Mutating a nanobody against a DUF2007 domain-containing protein

The target is a DUF2007 domain-containing protein from an Actinomycetes bacterium: MHVLGNLVSAALFNDRKKADDAWGILTEAGVPASVITDPGMLGKYELSVMVERDDLERAQELLAPLVAKEG

The starting nanobody, numbered sequentially along its chain, is: QVQLVESGGGLVQAGGSLRLSCGASGTIDSISITGWYRQASGKQRELVASIHRVGIINYADSVKGRFTISRDNAKNTVYLQMNSLKPEDTAVYYCKATEHSYQKRYDYWGQGTQVTVSS

Structure prediction before any mutation:
Amino acid sequence: MHVLGNLVSAALFNDRKKADDAWGILTEAGVPASVITDPGMLGKYELSVMVERDDLERAQELLAPLVAKEG
Amino acid sequence: QVQLVESGGGLVQAGGSLRLSCGASGTIDSISITGWYRQASGKQRELVASIHRVGIINYADSVKGRFTISRDNAKNTVYLQMNSLKPEDTAVYYCKATEHSYQKRYDYWGQGTQVTVSS
């Protein structure tokens, strides 16, 4: 069971595969993470990759290659 | 279910080159990382090189500058080009694929291919 206190969003995706990639990048680096679904703007679902607040900066650094490729 | 088929191993003299191939089949759309590990006789299996679907690449320090990992997405194949081979590179080389799907991790292994580097 993965329990995260003080969770914040490190990234948002509209594609499960990309959210799973982000989750994998973080967890392989030892950063606990989870993925939650939100209703997005204009009726689209978004997938939010959540981390503990203290891990946010490191998570954003680790995810930079994934976000840049999307870009 | 993912199946990995390795090829390209063999006997080579020190200073020589080999190219290993790892062909993947099955439910491969969720594979995020493919990599090569090696295990020399009497030693623990160690990472050699890995490549993430988004292009992140890692190498063991002992092979940097000599080995190159690459991927051909059209053939669903990952390659390990091994140059300047040394006797200490002798090992069974295994392909590993990692799937990250719905917050779960699944690993798949090939059967291994022997690389022997003679002095």

All structures and outcomes here are computed rather than measured, and real binding may differ.

The first candidate changes Y to I at position 102 and R to L at 105, in the binder's CDR3 loop, and is predicted to bind far less avidly. Originally, Y102 lies against target R16 and makes a backbone hydrogen bond with target D20, while R105 forms a salt bridge with target E28. The candidate cannot be placed reliably, and either the lost ring or the lost charge could be responsible.

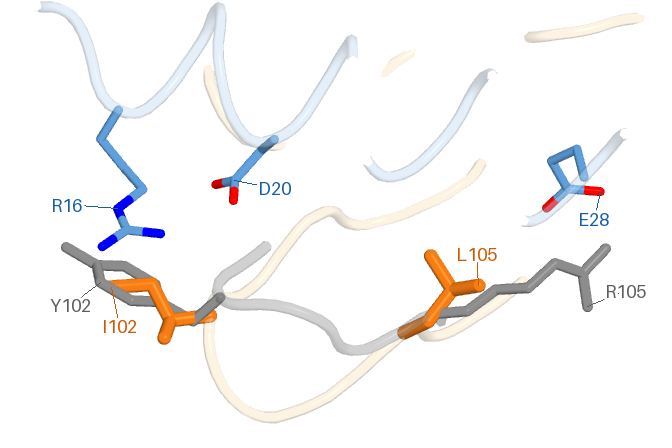
Y to I at 102 and R to L at 105, overlaid on the earlier pose, with old side chains gray, new ones orange and target R16, D20 and E28 blue. These views use one predicted model apiece and draw its polar contacts as dashes; the text counts only contacts that most of the models share.

Following Y to W at position 102 and Q to N at 103, the modelled complex is more stable. The larger ring keeps tyrosine's contacts and also reaches target strand residues V35, T37 and L47. The shorter amide still bonds to the backbone of target V35 and now hydrogen bonds to target W23. Binder S101 gains a hydrogen bond to target R16, although CDR2 loses some packing. Both mutations are carried forward, their separate contributions unknown.

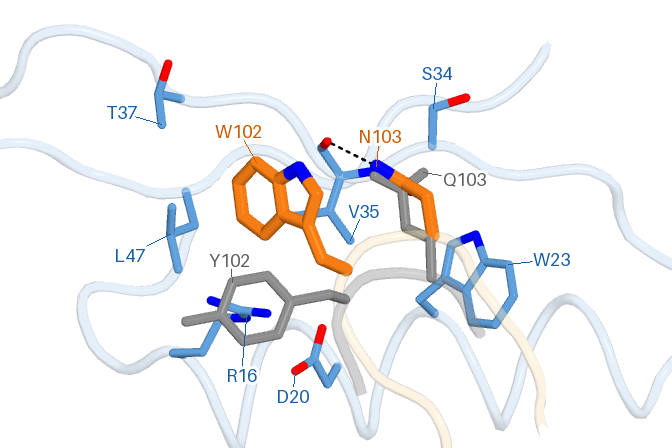
Y to W at 102 and Q to N at 103, with target R16, W23, V35, T37 and L47.

If H to D at position 52 is tested, it is expected to fall far behind the best design so far. This CDR2 histidine rests against target D21. Aspartate would put like charges together, which may explain why no dependable binding arrangement emerges.

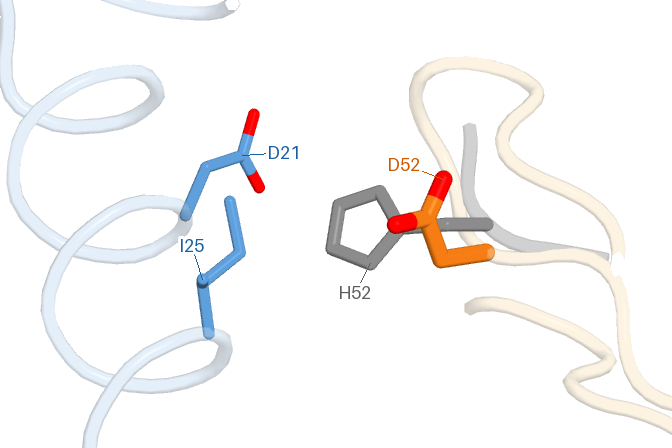
H to D at 52, overlaid on the earlier pose, with target D21 and I25.

For I to L at position 56 with N to R at 103, the predicted verdict is a severely impaired binder. I56, in CDR2, touches target I25, while N103 fits against target W23, S34 and V35. The new contacts are uncertain, but a long, charged arginine may be unable to reproduce the amide's hydrogen bonds.

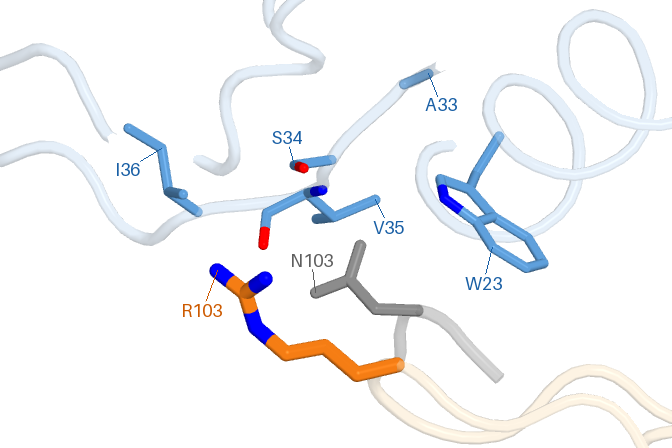
N to R at 103, overlaid on the earlier pose, with target W23, S34 and V35.

With S to N at position 101 and W to Q at 102, the binder is expected to bind much less avidly. The mutations replace both the hydroxyl bonded to target R16 and the ring covering target V35, T37 and L47. No clear pose remains, plausibly because polar glutamine covers that largely nonpolar patch poorly.

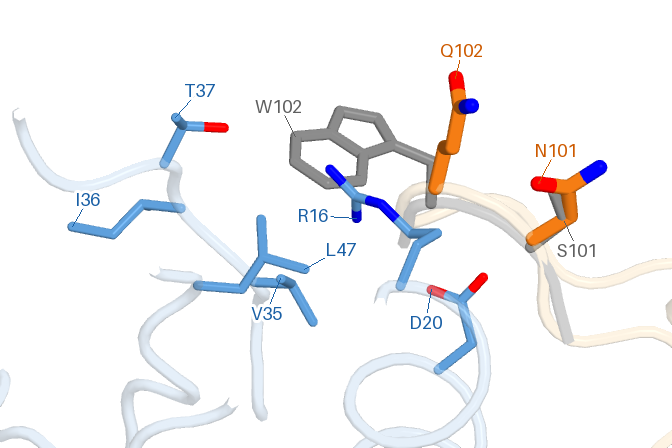
S to N at 101 and W to Q at 102, with target R16, V35, T37 and L47.

Following I to T at position 28 and I to L at 33, both in CDR1, the computed complex is more stable. Binder residue 28 has no lasting target contact in either form, and L33 lies against target E28 just as isoleucine does. The contacts do not explain the gain, and both mutations are kept.

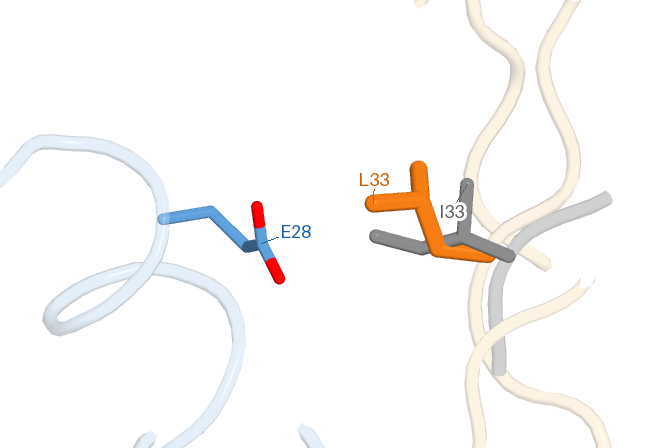
I to L at 33, with target E28.

A candidate restoring two starting residues, L to I at position 33 and W to Y at 102, is predicted to trail far behind the best design so far. L33 meets target E28 and W102 reaches target V35 and L47, but the candidate has no convincing placement. Tyrosine's shorter reach is a plausible cause, though the two reversions cannot be separated.

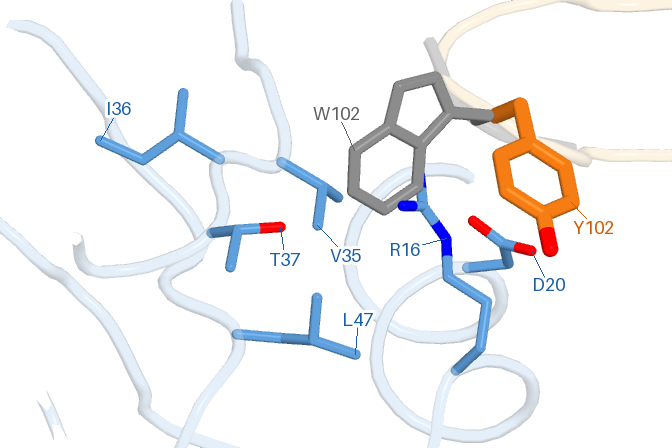
W to Y at 102, with target R16, V35 and L47.

For H to R at position 100, the computed verdict is a greatly impaired binder. This CDR3 histidine nestles against W23, G24 and E28 on a target helix and hydrogen bonds to that glutamate. Arginine yields no reliable complex despite its complementary charge, suggesting that the compact ring's fit matters more.

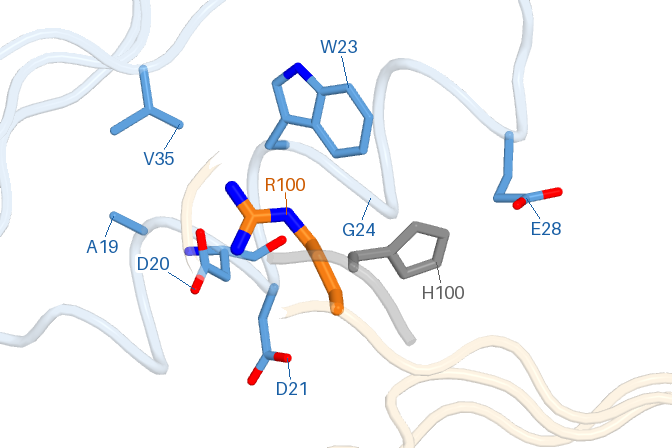
H to R at 100, overlaid on the earlier pose, with target W23, G24 and E28.

With I to A at position 56, the binder is predicted to bind less avidly. Isoleucine reaches target I25, whereas alanine makes no consistent contact. Its methyl group is probably too short to sustain this hydrophobic pairing.

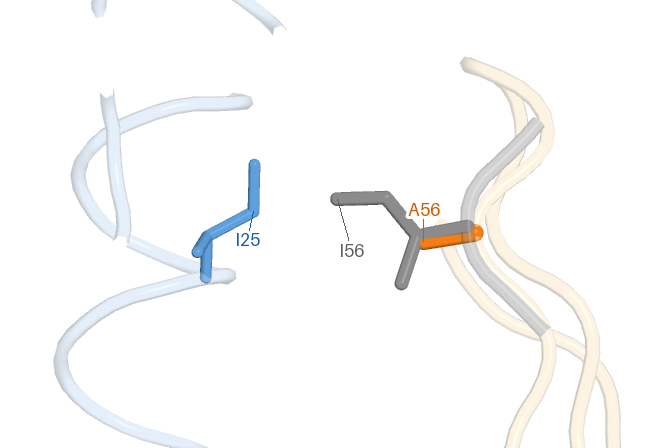
I to A at 56, with target I25.

Following S to L at position 32, the modelled complex is much less stable. This CDR1 serine only grazes target D21, yet leucine leaves the binder's placement unresolved. A bulky nonpolar group may be hard to accommodate beside the carboxylate.

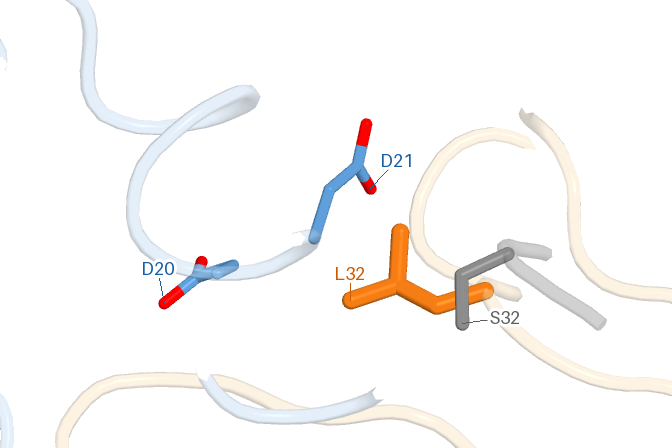
S to L at 32, with target D20 and D21.

If R to S at position 53 and N to G at 103 are tested together, they are expected to finish far behind the best design so far. R53, in CDR2, forms a salt bridge with target D21, and N103 hydrogen bonds to target W23 and V35. Removing both the charge and the amide probably loosens both loops, and no trustworthy pose is found.

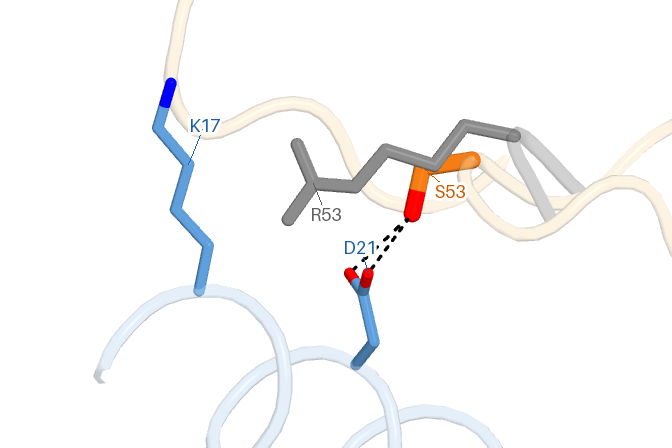
R to S at 53, with target K17 and D21.

For S to R at position 101 with K to G at 104, the predicted verdict is a much poorer binder. S101 hydrogen bonds to target R16, while K104 merely brushes target W23. The new geometry is uncertain, but arginine could repel target R16, and glycine could make CDR3 too flexible.

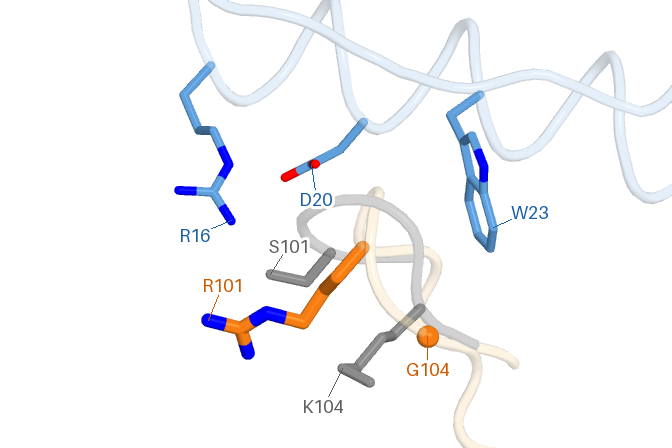
S to R at 101 and K to G at 104, with target R16, D20 and W23.

With H to Y at position 52, the binder is expected to bind more avidly. Histidine at this stage touches target D21 and I25, while tyrosine lies across target I25 and E28. Nearby, binder V54 gains contact with target L66, and binder I56 with target P65. The larger, uncharged ring seems to seat CDR2 more fully on the target's helices, and it is carried forward.

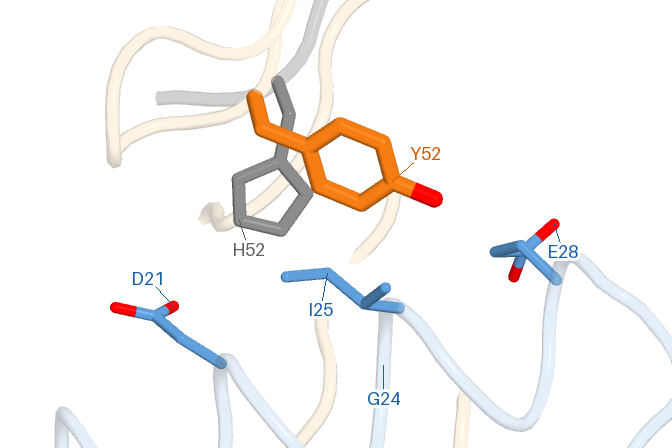
H to Y at 52, with target D21, I25 and E28.

Following V to I at position 54 and I to L at 56, the computed complex is about equally stable. Residue 54 still touches target D21 and L66 and keeps its backbone hydrogen bond with target K69, while residue 56 still meets target I25 and P65. This patch apparently tolerates similar aliphatic shapes, but neither mutation is kept.

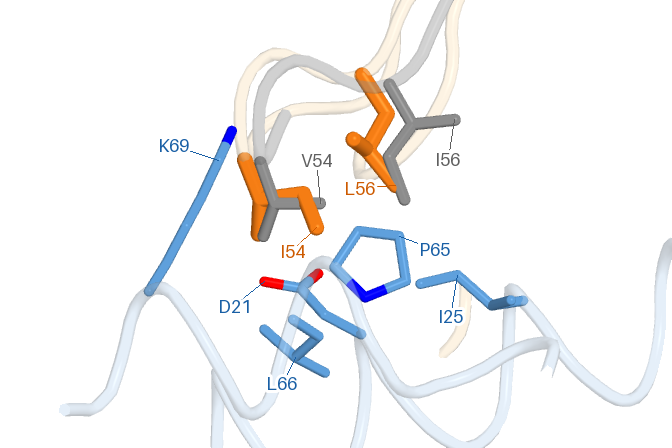
V to I at 54 and I to L at 56, with target D21, I25, P65, L66 and K69.

If R to H at position 105 is tested, it is predicted to come out behind the best design so far. Histidine still contacts target W23 but, being shorter and mostly neutral, loses the salt bridge to target E28. The disturbance appears to spread along CDR3, since S101 loses its bond to target R16 and W102 leaves target V35 and L47.

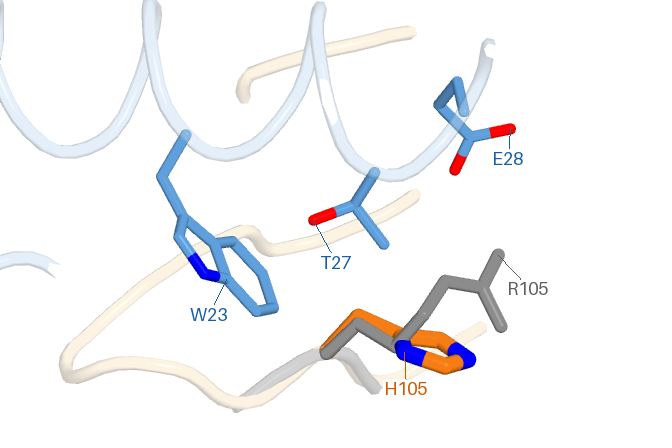
R to H at 105, with target W23 and E28.

For L to P at position 33 with S to N at 101, the modelled verdict is a severely impaired binder. L33 rests on target E28 and S101 bonds to target R16, but their replacements cannot be located with confidence. Proline may distort the backbone, although asparagine, also present in an earlier setback, could contribute.

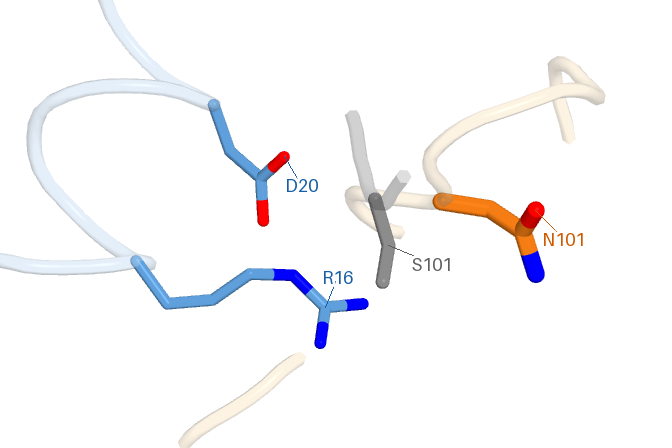
S to N at 101, overlaid on the earlier pose, with target R16 and D20.

With G to A at position 55 and R to K at 105, the binder is predicted to bind far less avidly. Alanine, like glycine, only skims target K69, and lysine preserves both the contact with target W23 and the salt bridge to target E28. These contacts leave the large loss unexplained.

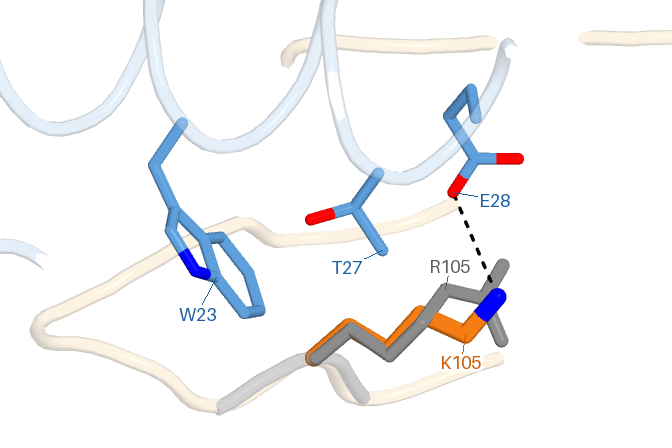
R to K at 105, with target W23 and E28.

Following N to M at position 103 and K to M at 104, the modelled complex is less stable. M103 lies against target W23, S34 and V35 without asparagine's hydrogen bonds, and binder W102 loses contact with target V35 and L47. Residue 104 stays peripheral, so the missing amide is the likelier cause.

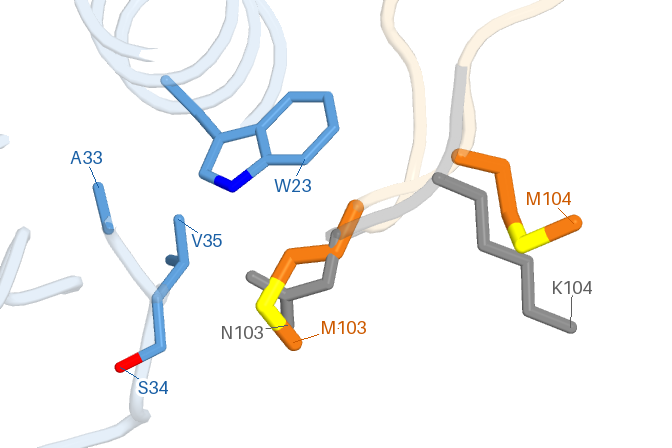
N to M at 103 and K to M at 104, with target W23, S34 and V35.

If S to Y at position 32 is tested, it is expected to land far behind the best design so far. Serine sits at the fringe of target D21, and tyrosine gives no settled pose. Together with the leucine result, this suggests there is little room here.

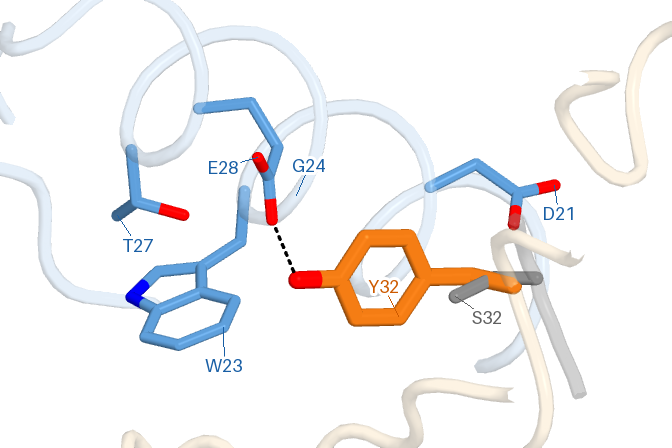
S to Y at 32, with target D21, G24 and E28.

The best design overall combines I to T at position 28, I to L at 33, H to Y at 52, Y to W at 102 and Q to N at 103. It is predicted to bind far better than the starting nanobody, with moderate confidence in its interface. Its sequence is: QVQLVESGGGLVQAGGSLRLSCGASGTTDSISLTGWYRQASGKQRELVASIYRVGIINYADSVKGRFTISRDNAKNTVYLQMNSLKPEDTAVYYCKATEHSWNKRYDYWGQGTQVTVSS

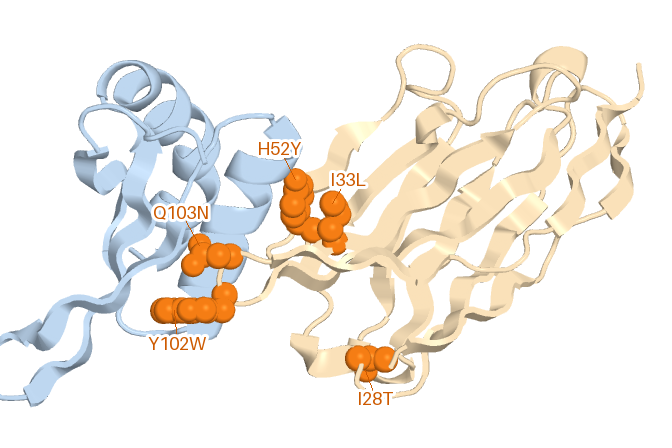
The final complex, with the target pale blue, the binder pale orange and the mutated side chains as orange spheres.

The predictions favor an interface carried by CDR2 and CDR3. In CDR3, they prefer histidine at 100 against the target helix, tryptophan at 102 over the strands, a short amide at 103 bonding to target W23 and V35, and arginine at 105 paired with target E28. In CDR2, they prefer tyrosine at 52 and branched aliphatic residues at 54 and 56, facing target I25, P65 and L66. Binder L33, R53 and S101 also appear worth keeping for their contacts with target E28, D21 and R16, respectively, though none is varied alone.

On the binder, the predictions argue against bulk at 32, an acid at 52, truncation at 56, arginine at 100 and loss of the salt bridge at 105. Less directly, paired mutations argue against shrinking 102 or giving up the amide at 103.